The target is small ribosomal subunit protein eS27 from the TACK group: MKKENIMVPKPRSAFLSVQCEKCGEKAIVFSHTTTNINCKSCGELLAERSGGLANIYGKVLGALDE

The starting nanobody, numbered sequentially along its chain: EVQLVESGGGLVQPGGSLTLSCAASGSDSSPYAMAWYRQAPGKKRELVAGIDSDGGIDYADSVKGRFTISRDNAKNSVYLQMNSLRAEDTAVYYCAVAWSVYPPELHWGQGTLVTVSS

A model of the two together, with the target as the first chain:
Amino acid sequence: MKKENIMVPKPRSAFLSVQCEKCGEKAIVFSHTTTNINCKSCGELLAERSGGLANIYGKVLGALDE
Amino acid sequence: EVQLVESGGGLVQPGGSLTLSCAASGSDSSPYAMAWYRQAPGKKRELVAGIDSDGGIDYADSVKGRFTISRDNAKNSVYLQMNSLRAEDTAVYYCAVAWSVYPPELHWGQGTLVTVSS
Repeated sequence: MKKENIMVPKPRSAFLSVQCEKCGEKAIVFSHTTTNINCKSCGELLAERSGGLANIYGKVLGALDE
Repeated sequence: EVQLVESGGGLVQPGGSLTLSCAASGSDSSPYAMAWYRQAPGKKRELVAGIDSDGGIDYADSVKGRFTISRDNAKNSVYLQMNSLRAEDTAVYYCAVAWSVYPPELHWGQGTLVTVSS
């Protein structure tokens, strides 16, 4: 398991476009989602709840709420 | 077609309260997530609060402690209780809805004006 320690500046956005890196499928993720989100095509975990900002494992393409 | 109807805006004095409502229609299922945004004249639209189907909530720092977001899944509605209103809260308030995680689409209402003035 790789541990990522990079702090990424995030805009103050509630809705993010997240792409599965395996198959390219795109999902909308609420920044504080309590729903675990899996890629609908291949099942890879894209986001999971954490009690605050969700853990996002897919590629964040940008914000949908701008 | 998704339809969003905001209500509850108006003129209120500083320190007052308003409750905004947004009813979403166009699907038989509850939305994945809903949010309130606002845009003051000459400024960018900004997030006020968001809520998901299972109780995940985000608030902008400027409204924490004064505003409360809630939702009623049976009515597909989201609410914003606004207390201790200030002149800087004056804006058009927009409801935004994501019906599901797929497709990655965000739907916007037409907005309701809130004016906080003496």

All structures and outcomes here are computed, by predicting each complex and assessing its interface, and none is measured.

## Trial 1: Glu105Val

The binder's Glu105, in CDR3, only grazes target Ile28. With valine there, predicted affinity is far lower, and the complex cannot be modelled reliably. So slight a contact does not explain the loss, though valine's branching near the backbone may disturb the loop.

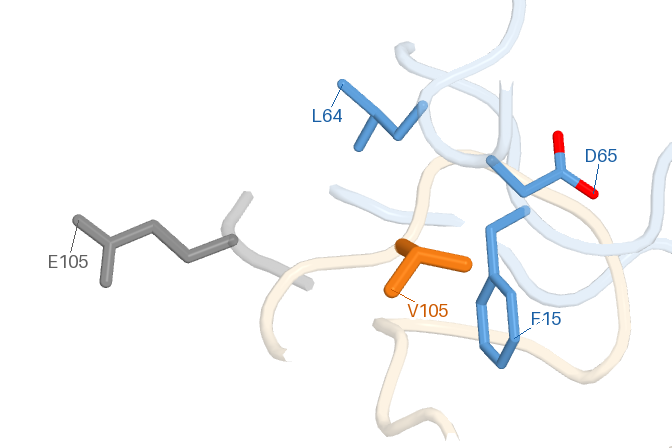
Glu105Val laid onto the earlier pose, with the old side chain gray, the new one orange, and target Phe15, Leu64 and Asp65 blue. Throughout, dashed lines are the polar contacts of just the one model drawn; the description keeps to bonds found in a majority of the models.

## Trial 2: Asp52Tyr

In CDR2, Asp52 rests against target Phe30 and hydrogen-bonds to the side chain and backbone of target Thr34. The tyrosine variant underperforms in silico. No dependable pose emerges, but a bulky ring probably cannot reproduce the short carboxylate's bonds.

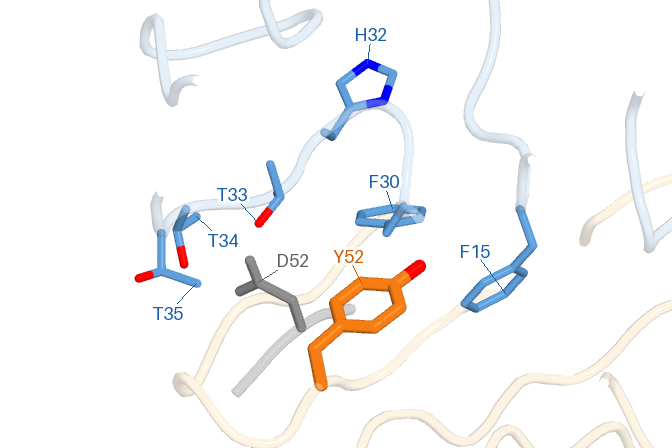
Asp52Tyr near target Phe30, Thr33 and Thr34.

## Trial 3: Ile57Arg

Ile57, also in CDR2, lightly brushes target Phe30 and His32. Arginine leaves predicted affinity about the same, so the starting design remains the running best. The new side chain is equally peripheral, which may explain why a charge is tolerated.

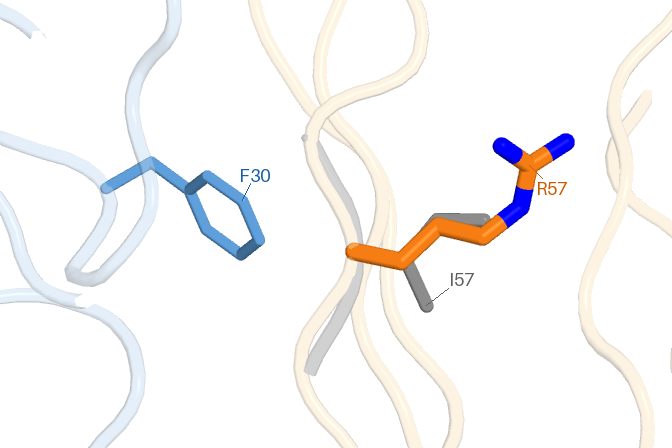
Ile57Arg beside target Phe30.

## Trial 4: Val101Leu

Val101 in CDR3 lies against target Ala27 and Ile37, and its backbone hydrogen-bonds to that of target Ile28. Predicted affinity is higher with leucine, and this variant becomes the running best.

Leu101 keeps the backbone bond and the Ile37 contact, though not Ala27. Binder Pro104 now reaches target Ser17 and binder Leu106 reaches target Leu64, while binder Tyr102 loses its contact with target Lys26 and its bond to the Lys40 backbone. The longer side chain may seat the whole loop more favorably.

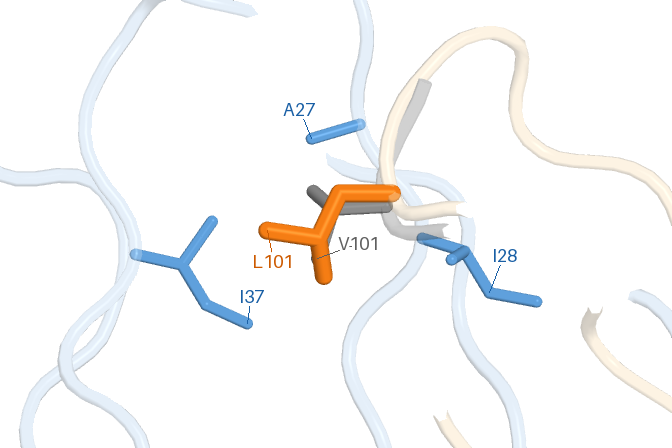
Val101Leu with target Ala27, Ile28 and Ile37.

## Trial 5: Asp54Gly

CDR2's Asp54 hydrogen-bonds to target Thr35 in the starting design, but only skims Thr34 and Thr35 in the running best. The glycine variant outperforms in silico and is carried forward. Gly54 hardly meets Thr34, while binder Asp52 gains contact with target Thr33. Removing the side chain may let CDR2 settle closer to this target loop.

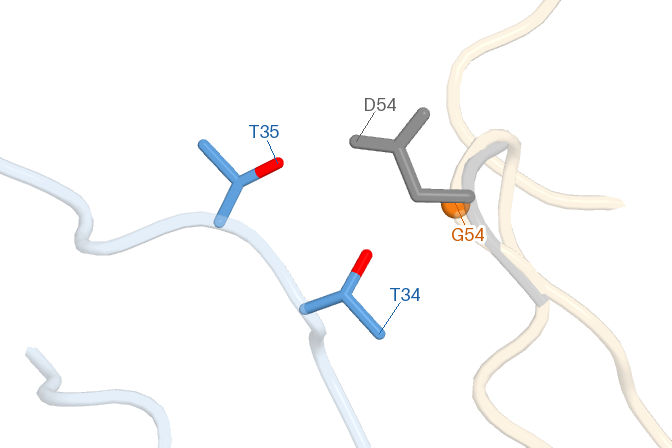
Asp54Gly beside target Thr34 and Thr35.

## Trial 6: Leu101Pro

Proline replaces the binder's Leu101, which pairs with the backbone of target Ile28 and touches Ile37. Predicted affinity is much lower. Both interactions persist in the model, and binder Tyr32 gains target Ile37, but binder Pro104 loses target Ser17. Proline is rigid and lacks an amide hydrogen, so it plausibly fits poorly alongside a target strand.

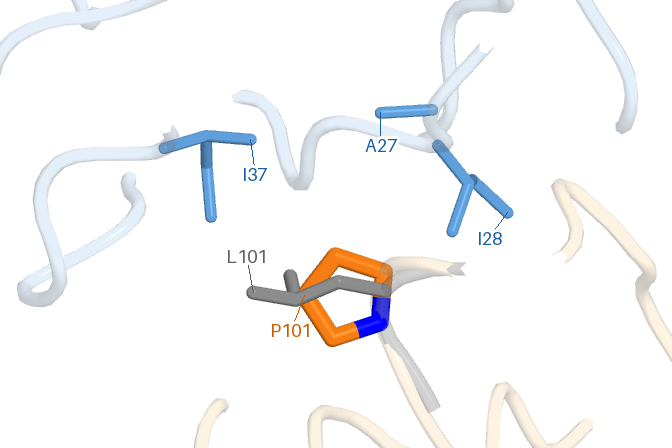
Leu101Pro with target Ala27, Ile28 and Ile37.

## Trial 7: Ser30Pro and Asp58Glu

Ser30 in CDR1 has no persistent target contact, whereas Asp58 in CDR2 touches target Phe30 and His32 and hydrogen-bonds to Ser31. Together, the substitutions underperform the running best in silico.

Pro30 makes no lasting contact either. Glu58 keeps Ser31 and His32 but loses Phe30, and the backbone of binder Gly54 gains a bond to target Thr34. The longer acid may fit less snugly, or proline may distort CDR1; this trial cannot separate the two.

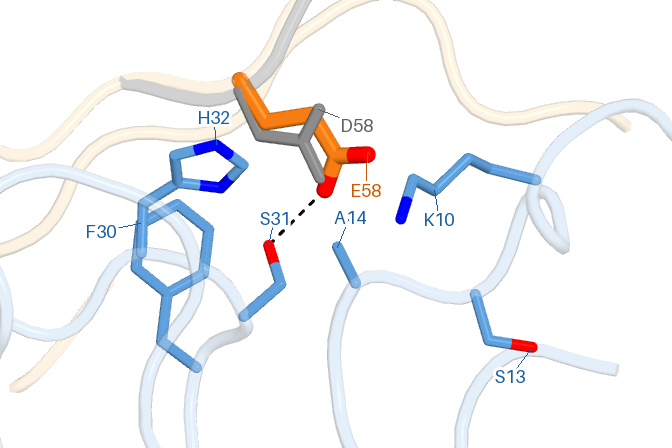
Asp58Glu near target Phe30, Ser31 and His32.

## Trial 8: Tyr32Phe

Tyr32 in CDR1 sits against target Ile28 and Phe30, hydrogen-bonding to Thr33 and the Phe30 backbone. Removing its hydroxyl gives a far lower predicted affinity. Phe32 retains the packing and adds target Ile37, but the bonds disappear. Binder Ala33 and Asp52 also lose contact with target Phe30 and Thr33, respectively. The hydroxyl probably anchors this region in a way that extra hydrophobic contact cannot replace.

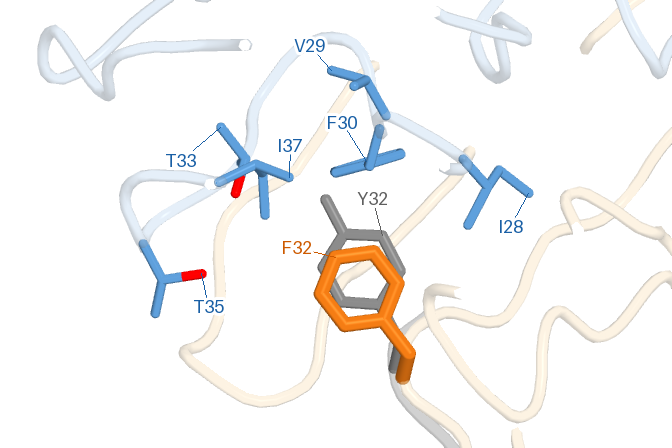
Tyr32Phe with target Ile28, Phe30, Thr33 and Ile37.

## Trial 9: Glu105Tyr

The binder's Glu105 now lies at the fringe of target Ile28 and Leu64. Tyrosine performs comparably in silico and is not kept. Its contacts are just as faint. The negative charge thus appears dispensable, and valine's result more likely reflects its shape.

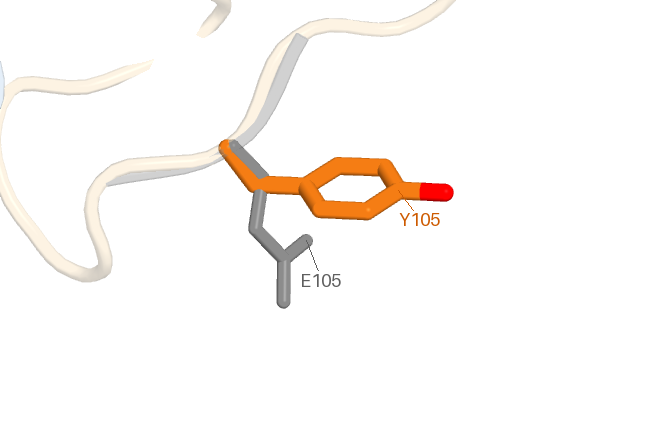
Glu105Tyr, with no target residue close enough to draw.

## Trial 10: Ile57Leu and Leu106Lys

Binder Ile57 brushes target Phe30 and His32, while Leu106 in CDR3 nestles among target Phe15, Ile28, Leu64 and Asp65. The double variant underperforms in silico by a wide margin.

Leu57 stays peripheral. Lys106 forms a salt bridge with Asp65 and a hydrogen bond to the Leu64 backbone, but loses Ile28. Among other shifts, binder Pro104 loses target Ser17. Placing a charge in a largely hydrophobic patch may cost more than the new bonds repay, although neither substitution is tested alone.

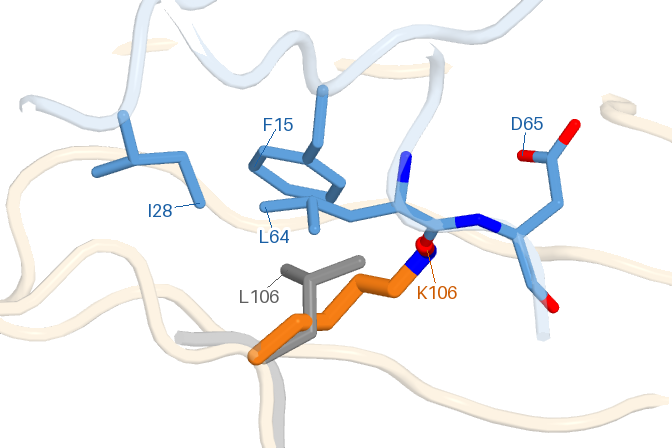
Leu106Lys among target Phe15, Ile28, Leu64 and Asp65.

## Trial 11: Tyr59Gln and Trp99Leu

Neither Tyr59 in CDR2 nor Trp99 in CDR3 consistently touches the target. Replacing both yields higher predicted affinity, and the pair joins the running best. Gln59 and Leu99 also lack stable contacts, so contacts do not explain the gain. Either or both could influence loop shape.

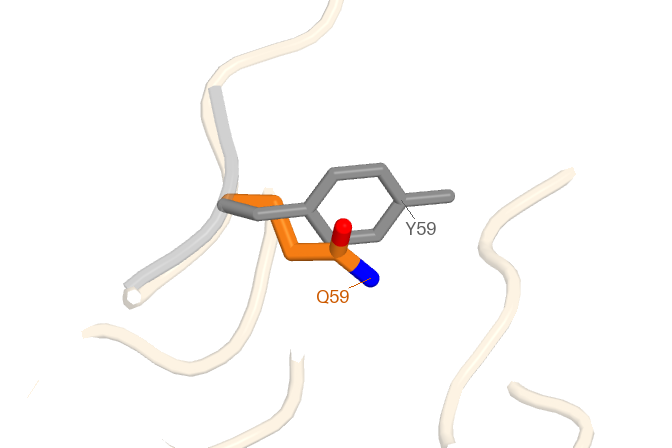
Tyr59Gln, with no target residue near enough to show.

## Trial 12: Tyr32Asp

Aspartate replaces the binder's Tyr32, which still contacts target Ile28 and Phe30 and bonds to Thr33 and the Phe30 backbone. Predicted affinity is sharply lower, and the binder's placement becomes uncertain. Aspartate is probably too short to reach the hydroxyl's partners, and it offers no ring to the hydrophobic surface.

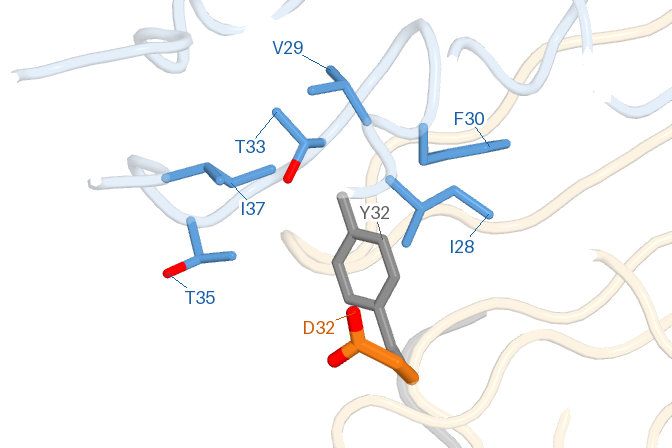
Tyr32Asp laid onto the earlier pose, near target Ile28, Phe30 and Thr33.

## Trial 13: Pro104Leu

Pro104 in CDR3 lies across the target's strands at Ser17, Lys26, Ala27 and Ile28. In silico, leucine underperforms badly. It touches the same residues, but its neighbors shift: Leu106 loses target Ile28, and Tyr102 regains target Lys26 and moves its hydrogen bond from the backbone of target Asn38 to that of Lys40. Proline's rigidity may be what holds this loop in shape.

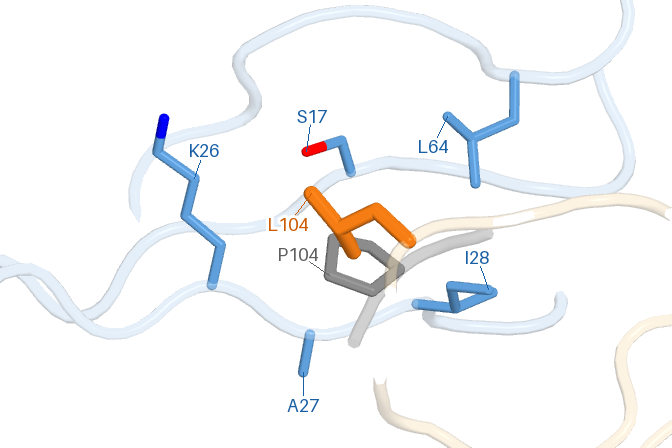
Pro104Leu against target Ser17, Lys26, Ala27 and Ile28.

## Trial 14: Gly54Gln

The binder's Gly54 makes only glancing contact with target Thr34. With glutamine, predicted affinity is far lower. Gln54 bonds to the backbone of target Asn38 and touches Lys40, but binder Asp52 loses target Thr33 and binder Leu106 loses target Ile28. As with aspartate, a side chain here may keep CDR2 from seating closely.

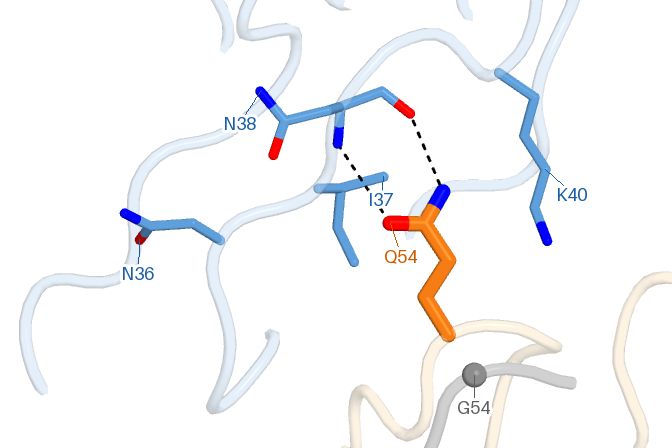
Gly54Gln, with the old binder laid onto the new pose, near target Asn38 and Lys40.

## Trial 15: Gly50Arg

Gly50 in CDR2 just grazes target Phe30. The arginine variant greatly underperforms in silico. Arg50 presses against target Phe15 and Phe30, and new hydrogen bonds appear elsewhere. However, binder Ala33, Leu47 and Asp52 lose target Phe30, Ala14 and Thr33, respectively. The large, charged side chain likely acts as a wedge between closely fitted surfaces.

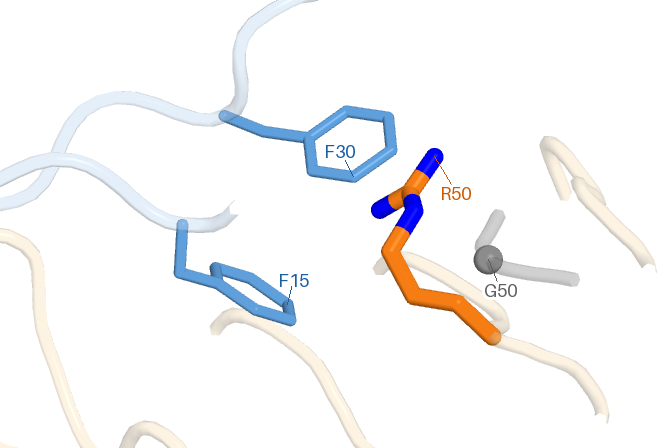
Gly50Arg beside target Phe15 and Phe30.

## Trial 16: Tyr32Phe

This substitution returns in a binder that now carries Gln59 and Leu99, with Tyr32 making the same contacts as in trial 8. Again, predicted affinity is far lower. Phe32 touches only target Ile37, while binder Asp52 loses target Thr33 and binder Ala98 loses target Ile28. The agreement between backgrounds supports an anchoring role for the hydroxyl.

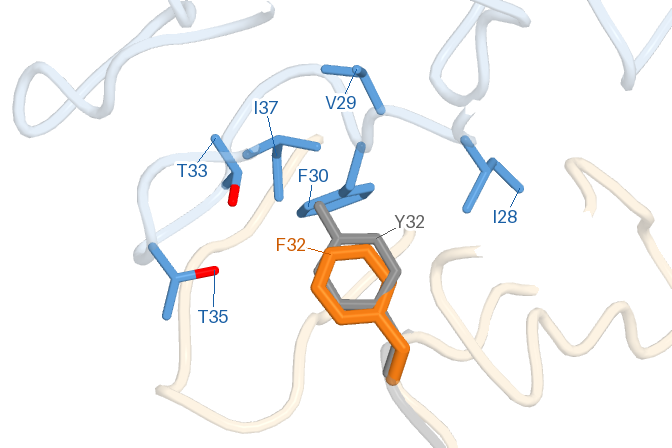
Tyr32Phe near target Ile28, Phe30, Thr33 and Ile37.

## The overall best

The best design carries Asp54Gly, Tyr59Gln, Trp99Leu and Val101Leu. Its interface is modelled with confidence, and its predicted affinity is far higher than the starting design's.

Its sequence: EVQLVESGGGLVQPGGSLTLSCAASGSDSSPYAMAWYRQAPGKKRELVAGIDSGGGIDQADSVKGRFTISRDNAKNSVYLQMNSLRAEDTAVYYCAVALSLYPPELHWGQGTLVTVSS

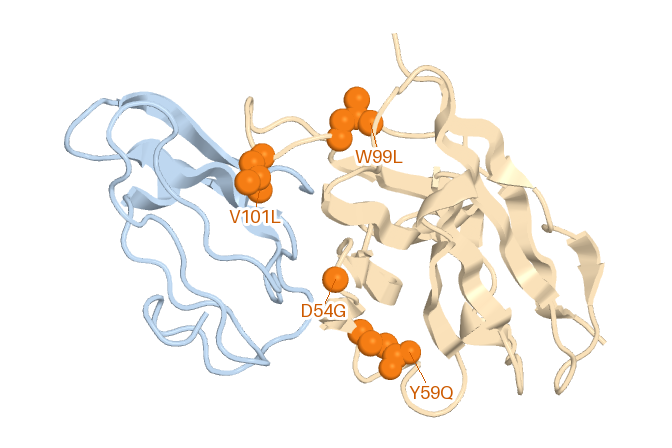
The final complex, with the target pale blue, the binder pale orange and the side chains that differ from the start as orange spheres.

## What this target wants

The predictions favor a binder that covers the target's hydrophobic Phe15, Ile28 and Phe30 and hydrogen-bonds to the adjoining loop at Thr33 and Thr34. On the binder, that means tyrosine at 32, with both ring and hydroxyl, and aspartate at 52. Glycines at 50 and 54 appear to allow a close approach, and aspartate at 58 has weaker support from a paired trial.

In CDR3, the models prefer leucine at 101 against target Ile37 and proline at 104 across the strands. They probably also prefer a hydrophobic residue such as leucine at 106. Gln59 and Leu99 are favored as a pair, for unclear reasons.

Peripheral binder positions allow some freedom, with arginine tolerated at 57 and tyrosine at 105. The predictions argue against valine at 105, proline at 101, and long side chains at 50 or 54, whose new contacts come at the expense of existing ones.